How does a binder grip a surface where oily and charged side chains lie side by side? The nonpolar ones are best covered, while the charged ones are costly to pull from water unless they find a partner. That is the problem posed by a largely helical site on the addiction module toxin RelE from Gammaproteobacteria, and the binder here is a nanobody. Every structure and binding effect below is computed rather than measured.

The target sequence: MLRIFETKYFYKWAEAHNIEDNSLVKAIDELCYGNTDGDLGGFLHKKRVARQGQGKSKGYRTIIALKIDEKAFFVYGFAKNDLGNIDTKTLKAFKQLAKDFMSMNNTQIELALSNKELFEVDNHGKK

The starting nanobody: QVQLVESGGGLVQPGRSLRLSCAASGYSISLKVLAWYRQAPGKQRELVASITFKGSTDYADSVKGRFTISRDNGKNTVYLQMNSLKPEDTAVYYCNVKLPGYWGQGTQVTVSS

Co-folded model of the target and the binder:
Amino acid sequence: MLRIFETKYFYKWAEAHNIEDNSLVKAIDELCYGNTDGDLGGFLHKKRVARQGQGKSKGYRTIIALKIDEKAFFVYGFAKNDLGNIDTKTLKAFKQLAKDFMSMNNTQIELALSNKELFEVDNHGKK
Amino acid sequence: QVQLVESGGGLVQPGRSLRLSCAASGYSISLKVLAWYRQAPGKQRELVASITFKGSTDYADSVKGRFTISRDNGKNTVYLQMNSLKPEDTAVYYCNVKLPGYWGQGTQVTVSS
């Protein structure tokens, strides 16, 4: 079962923008079937997450580190008008960060969860 | 409430060493990419070195082999060891947490005879 995580930064951002866990799970499901808004190289993808918005909603854009059939990390989120294109230096930093996340073993992940540096998204709402 | 405080700058002769420190408060550097930037008068700010939370490093070509970035998560601090300093290393050095992009106030390094 694929495990889905949020960084502390993304978790707080998502909370502030009222993004529901179901929207995050749907985004990961779509990515796993090849539906991306941008393959940034390495483990990184740019993906829109549905807005609970008014009128004609603008999708929130997210940066996701994904290793198919293993784990996904929501790293960063932004509204459409908050950020332009990601510059080369920032993208390089994101790629290194994604490599670090993918190299975390289970003990390191559980420690990060207990320290509230990562938050796990319930991939399914039923028991 | 987030504060990055650089220290260790100063005036030194060419060929000498300095060690810069950057202490973070109100913010955990765990799981973050940390960097040092510098800006000389009349020039754009440039990346000097970066380090990931697993310890992968990247350096500007002009400082490779002379500068070493390191981090101590327990002290919430990032360091820059600067060896074999040259006049062209003269700049204000800034500590940075990439994502979401916090910056320190900077510390002056001057390399002159």

Residues are numbered sequentially along each chain, not by an antibody scheme. Each design adds one mutation to the best design so far.

Problem: What does K54->G, in the nanobody's CDR2 loop, do?

Solution: It is predicted to impair binding. K54 lies against target D100, S103 and M104 and hydrogen bonds to D100, Q108 and the backbone of S103. With glycine, no reliable pose emerges, probably because the side chain's contacts vanish and the loop becomes more flexible. The lysine stays.

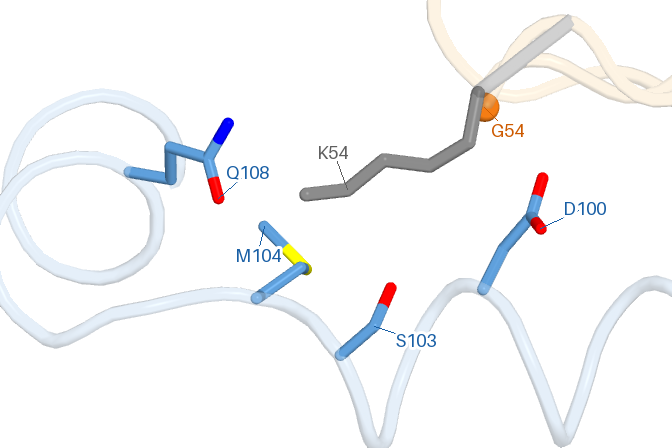
K54->G is laid onto the earlier pose, with the old side chain gray, the new residue orange, and target D100, S103, M104 and Q108 blue. The close-ups each come from a single predicted structure, whose polar contacts are dashed; the discussion ignores those that don't recur across predictions.

Problem: How does the design fare with L31->V in CDR1?

Solution: Predicted binding is about the same, so leucine stays. L31 rests on target E117 and L118, whereas the smaller valine meets A93, F94 and L97 in a different pose. Both side chains find nonpolar company, which may be why neither comes out ahead.

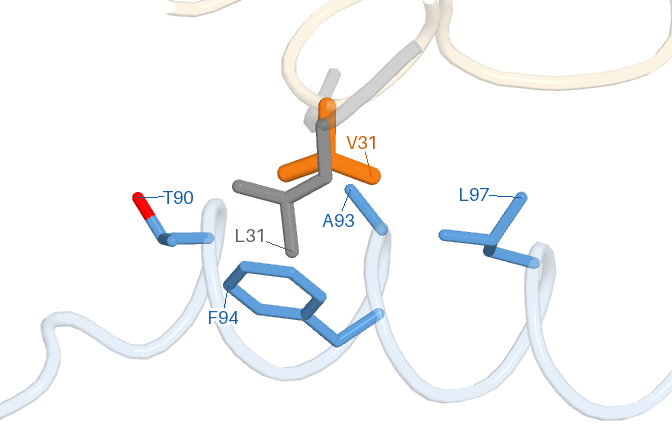
L31->V is shown near target T90, A93, F94 and L97, with the old binder laid onto the new pose.

Problem: And what about L31->K at the same position?

Solution: This mutation is predicted to impair binding severely and is dropped. The packing on target E117 and L118 gives way to a complex too uncertain to interpret. Lysine could in principle pair with E117, but the position seems to need a nonpolar side chain, as both leucine and valine are.

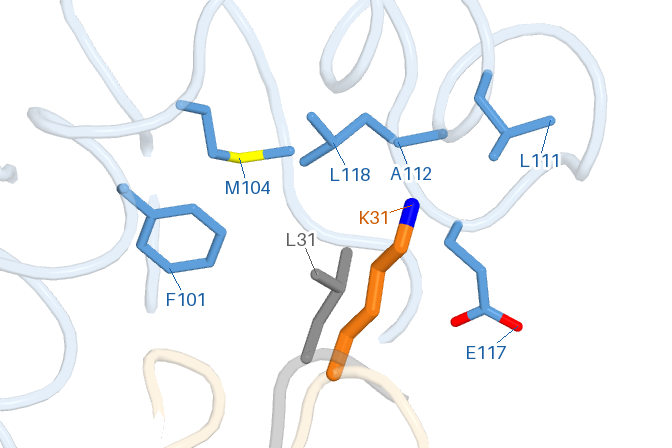
L31->K is laid onto the earlier pose among target F101, M104, L111, A112, E117 and L118.

Problem: What follows from P100->R in CDR3?

Solution: Binding is predicted to be greatly impaired, and proline remains. Its ring sits against target Y9, while the arginine variant cannot be placed with confidence. Added bulk or positive charge could be responsible, though no dependable contacts show which.

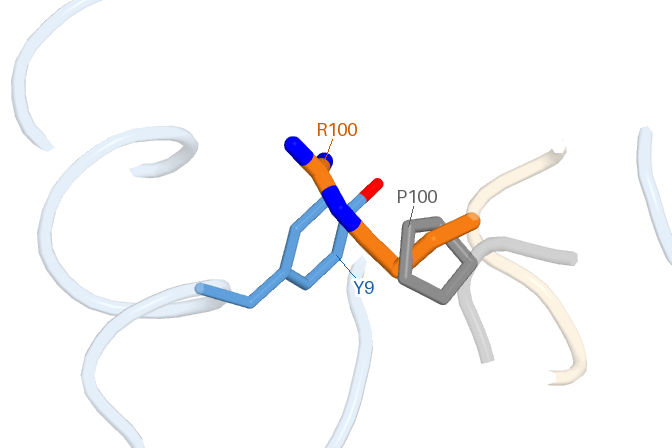
P100->R is shown beside target Y9.

Problem: What is the effect of S28->G in CDR1?

Solution: The prediction is impaired binding, so serine is retained. S28 hydrogen bonds to target E117. Glycine has no hydroxyl to offer and loosens the backbone, and either change might explain why its pose is uncertain.

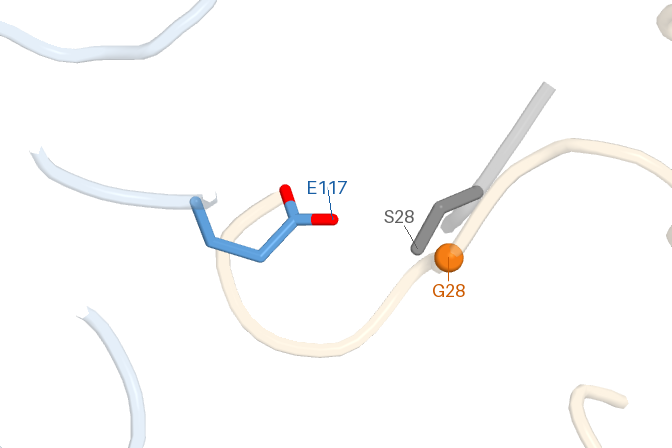
S28->G is shown with target E117.

Problem: How does K98->L in CDR3 change things?

Solution: It is predicted to improve binding and gives the best design so far. The lysine lies against target A93, while the leucine contacts F94, an aromatic ring that plausibly prefers an uncharged hydrocarbon neighbor. Elsewhere, binder L47 and D58 gain packing on target K89 and K92, respectively, and binder S28 loses its hydrogen bond to E117.

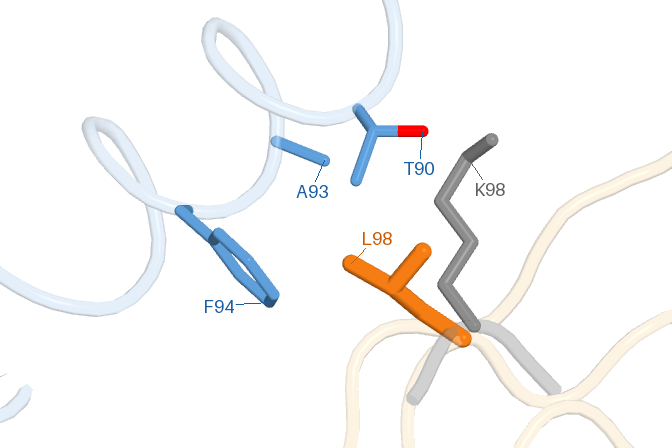
K98->L is shown with target T90, A93 and F94.

Problem: With L98 in place, what does S56->R in CDR2 do?

Solution: This mutation is predicted to improve binding greatly, and it is carried forward. Serine only grazes target Q96 and D100. Arginine stretches along Q96, K99 and D100 and forms a salt bridge with D100. The gain probably comes from combining a long side chain that can pack with a positive tip that reaches the acid.

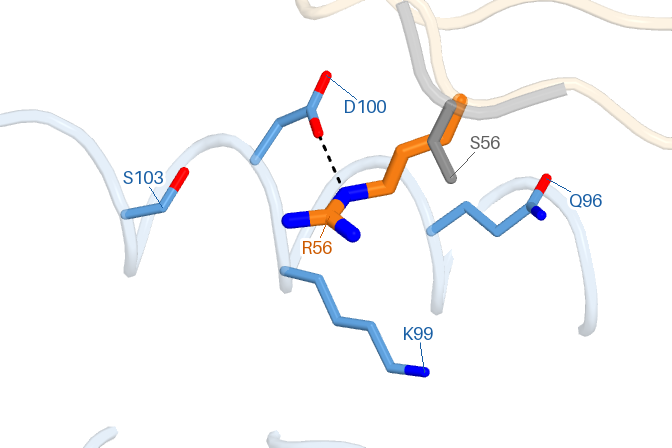
S56->R is shown with target Q96, K99, D100 and S103.

Problem: What comes of K54->R, which exchanges one positive CDR2 side chain for another?

Solution: The exchange is predicted to impair binding and is not kept. Arginine preserves the hydrogen bonds to target D100 and Q108 and rests against S103, but loses lysine's hydrogen bonds to S103 and its packing on M104. Together with the glycine result, this suggests that lysine's particular shape matters and that charge alone is not enough.

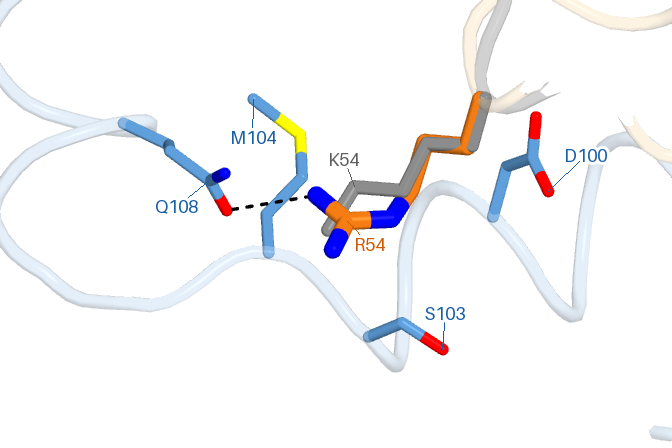
K54->R is shown with target D100, S103, M104 and Q108.

Problem: Next door in CDR2, how does G55->E fare?

Solution: Predicted binding hardly moves, and glycine stays. Both residues merely brush target D100. Two acids might repel, but the glutamate apparently engages too little for that to count.

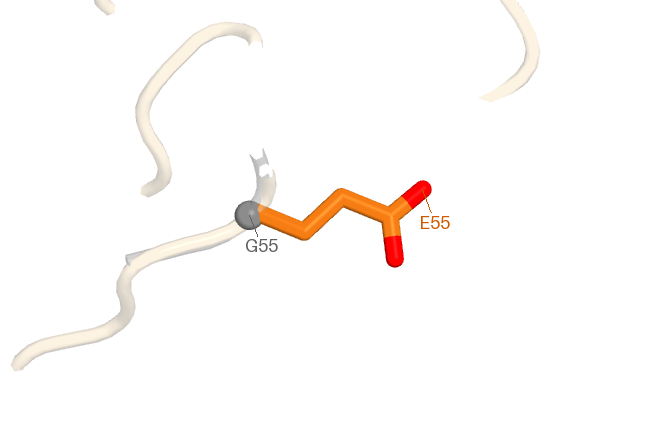
G55->E is shown with no target residue close enough to draw.

Problem: What happens with S30->Y in CDR1?

Solution: Binding is predicted to be essentially unchanged, so the mutation is left behind. Serine makes only glancing contact with target E117, while tyrosine lies against both A112 and E117. Extra contact need not bring a net benefit, and the contacts do not reveal what offsets it here.

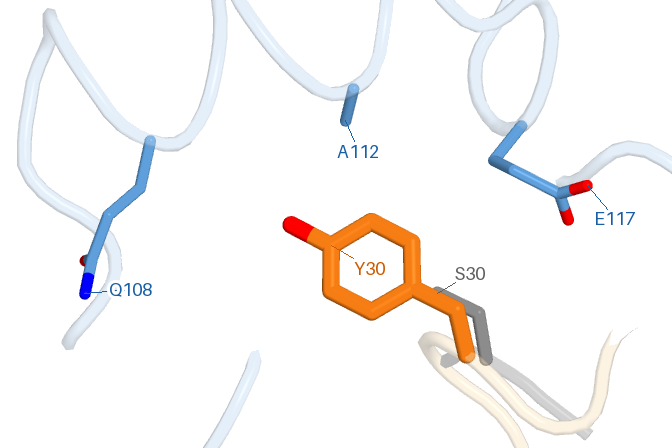
S30->Y is shown with target Q108, A112 and E117.

Problem: What does the charge reversal K32->D do in CDR1?

Solution: It is predicted to improve binding and joins L98 and R56 in the best design so far. The lysine's salt bridge with target E117 disappears, and aspartate scarcely reaches L97, so the local contacts do not explain the gain.

The effect may be indirect. Binder S28 regains its hydrogen bond to target E117, L31 picks up target F101, and L99 trades target Y76 for T7. Meanwhile, binder L47 and R56 lose their packing on target K89 and Q96, respectively.

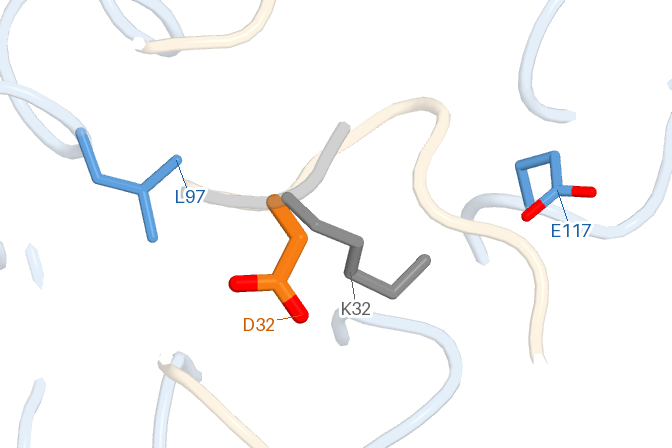
K32->D is shown with target L97 and E117.

Problem: Back in CDR2, what is the effect of G55->A?

Solution: The mutation is neutral for predicted binding and is not adopted. Alanine skims target D100 just as glycine and glutamate do, which suggests a tolerant position at the rim of the interface.

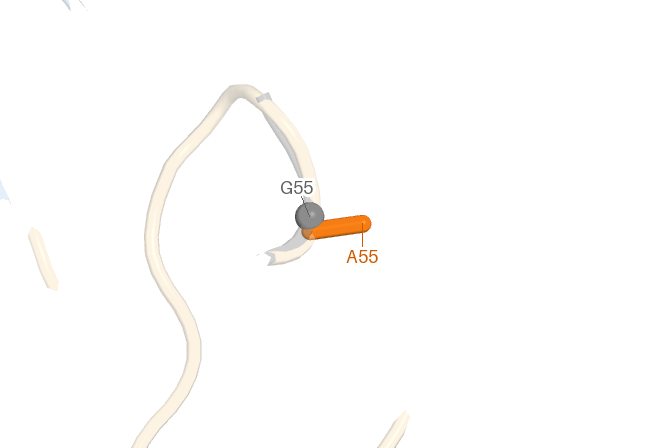
G55->A is shown without target residues, as none is near enough.

Problem: How does the design respond to T57->Q, also in CDR2?

Solution: Predicted binding holds level, and threonine stays. T57 has only a faint contact with target Q96, and glutamine finds no lasting partner, so there seems to be little to lose or gain.

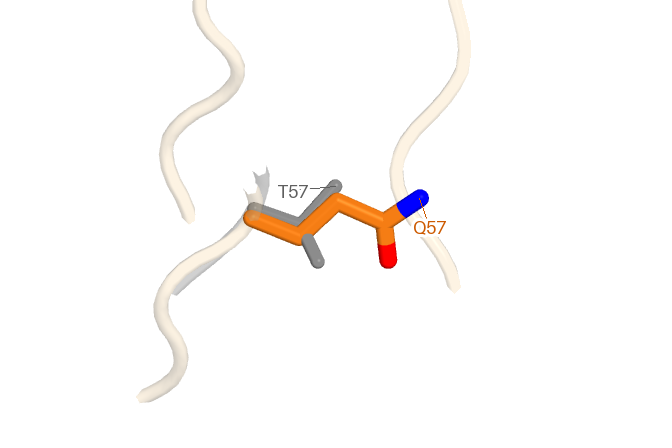
T57->Q is shown with no target residue in drawing range.

Problem: What does D32->S do in CDR1?

Solution: Serine is predicted to impair binding, so aspartate remains. The light touch on target L97 goes, with no steady contact in its place. Binder L99 leaves target T7 and Y9 for Y76, while binder L47 and L98 gain target K89 and T90, respectively. Since aspartate outperforms both lysine and serine, it may help set how the loops sit, although its own contacts do not show how.

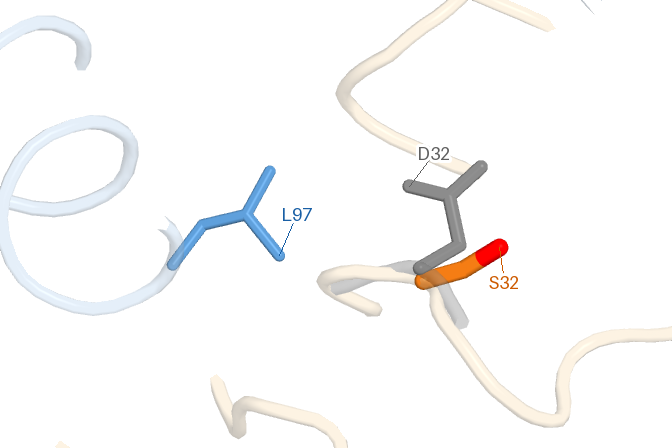
D32->S is shown with target L97.

Problem: What is the result of P100->E in CDR3?

Solution: Little changes in predicted binding, and proline is kept. Glutamate still rests on target Y9 and adds a salt bridge with target K12. Binder L47 gains target K89, and binder R56 and T57 engage target Q96, but L31 loses target F101. The nearby positive charge of K12 may explain why this position accepts glutamate and proline but not arginine.

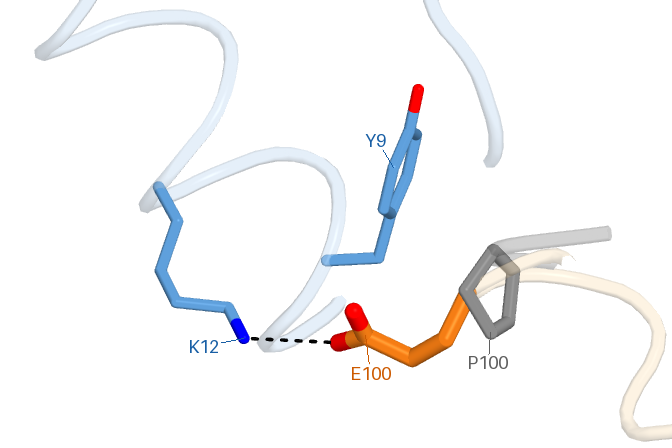
P100->E is shown with target Y9 and K12.

Problem: How does L99->R in CDR3 turn out?

Solution: It is predicted to impair binding and is set aside. Leucine nestles against target T7, Y9, F94 and L97. Arginine reaches only Y9 and Y76, and binder P100 loses its hold on Y9. New packing by binder L47 and R56 does not compensate, probably because a charged side chain is a poor cover for this largely nonpolar patch.

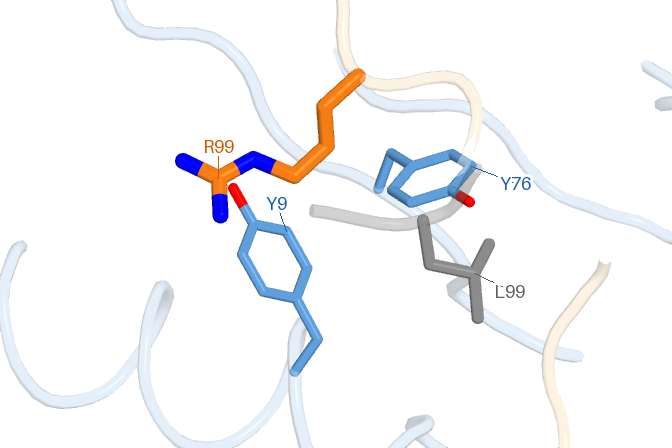
L99->R is shown near target Y9 and Y76, with the old binder laid onto the new pose.

The best design overall carries K32->D, S56->R and K98->L. It is predicted to bind far better than the starting nanobody, and its interface is modelled with confidence.

Its sequence: QVQLVESGGGLVQPGRSLRLSCAASGYSISLDVLAWYRQAPGKQRELVASITFKGRTDYADSVKGRFTISRDNGKNTVYLQMNSLKPEDTAVYYCNVLLPGYWGQGTQVTVSS

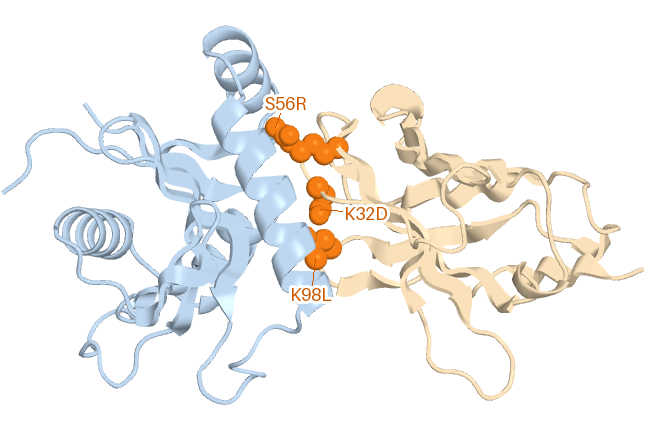
The whole final complex is shown with the target pale blue, the binder pale orange, and side chains that differ from the start as orange spheres.

For this target, the predictions favor nonpolar cover for the oily surface. Binder L98 sits on target A93 and F94, binder L99 on T7, Y9, F94 and L97, and binder L31 on F101, E117 and L118. Binder V33 and F53 also cover target L97, though no mutation tests them.

Around target D100, they favor positive side chains of the right shape: arginine at binder position 56 for the salt bridge, and lysine at 54 to reach target S103, M104 and Q108. In CDR1, the hydroxyls of S28 and S30 suit target E117, and aspartate is preferred at 32 for reasons the contacts leave open. Binder positions 30, 55 and 57 tolerate the substitutions tried without gaining from them.

The predictions argue against positive charge at binder positions 31, 98, 99 and 100, against glycine at 28 or 54, and against treating arginine as interchangeable with lysine at 54.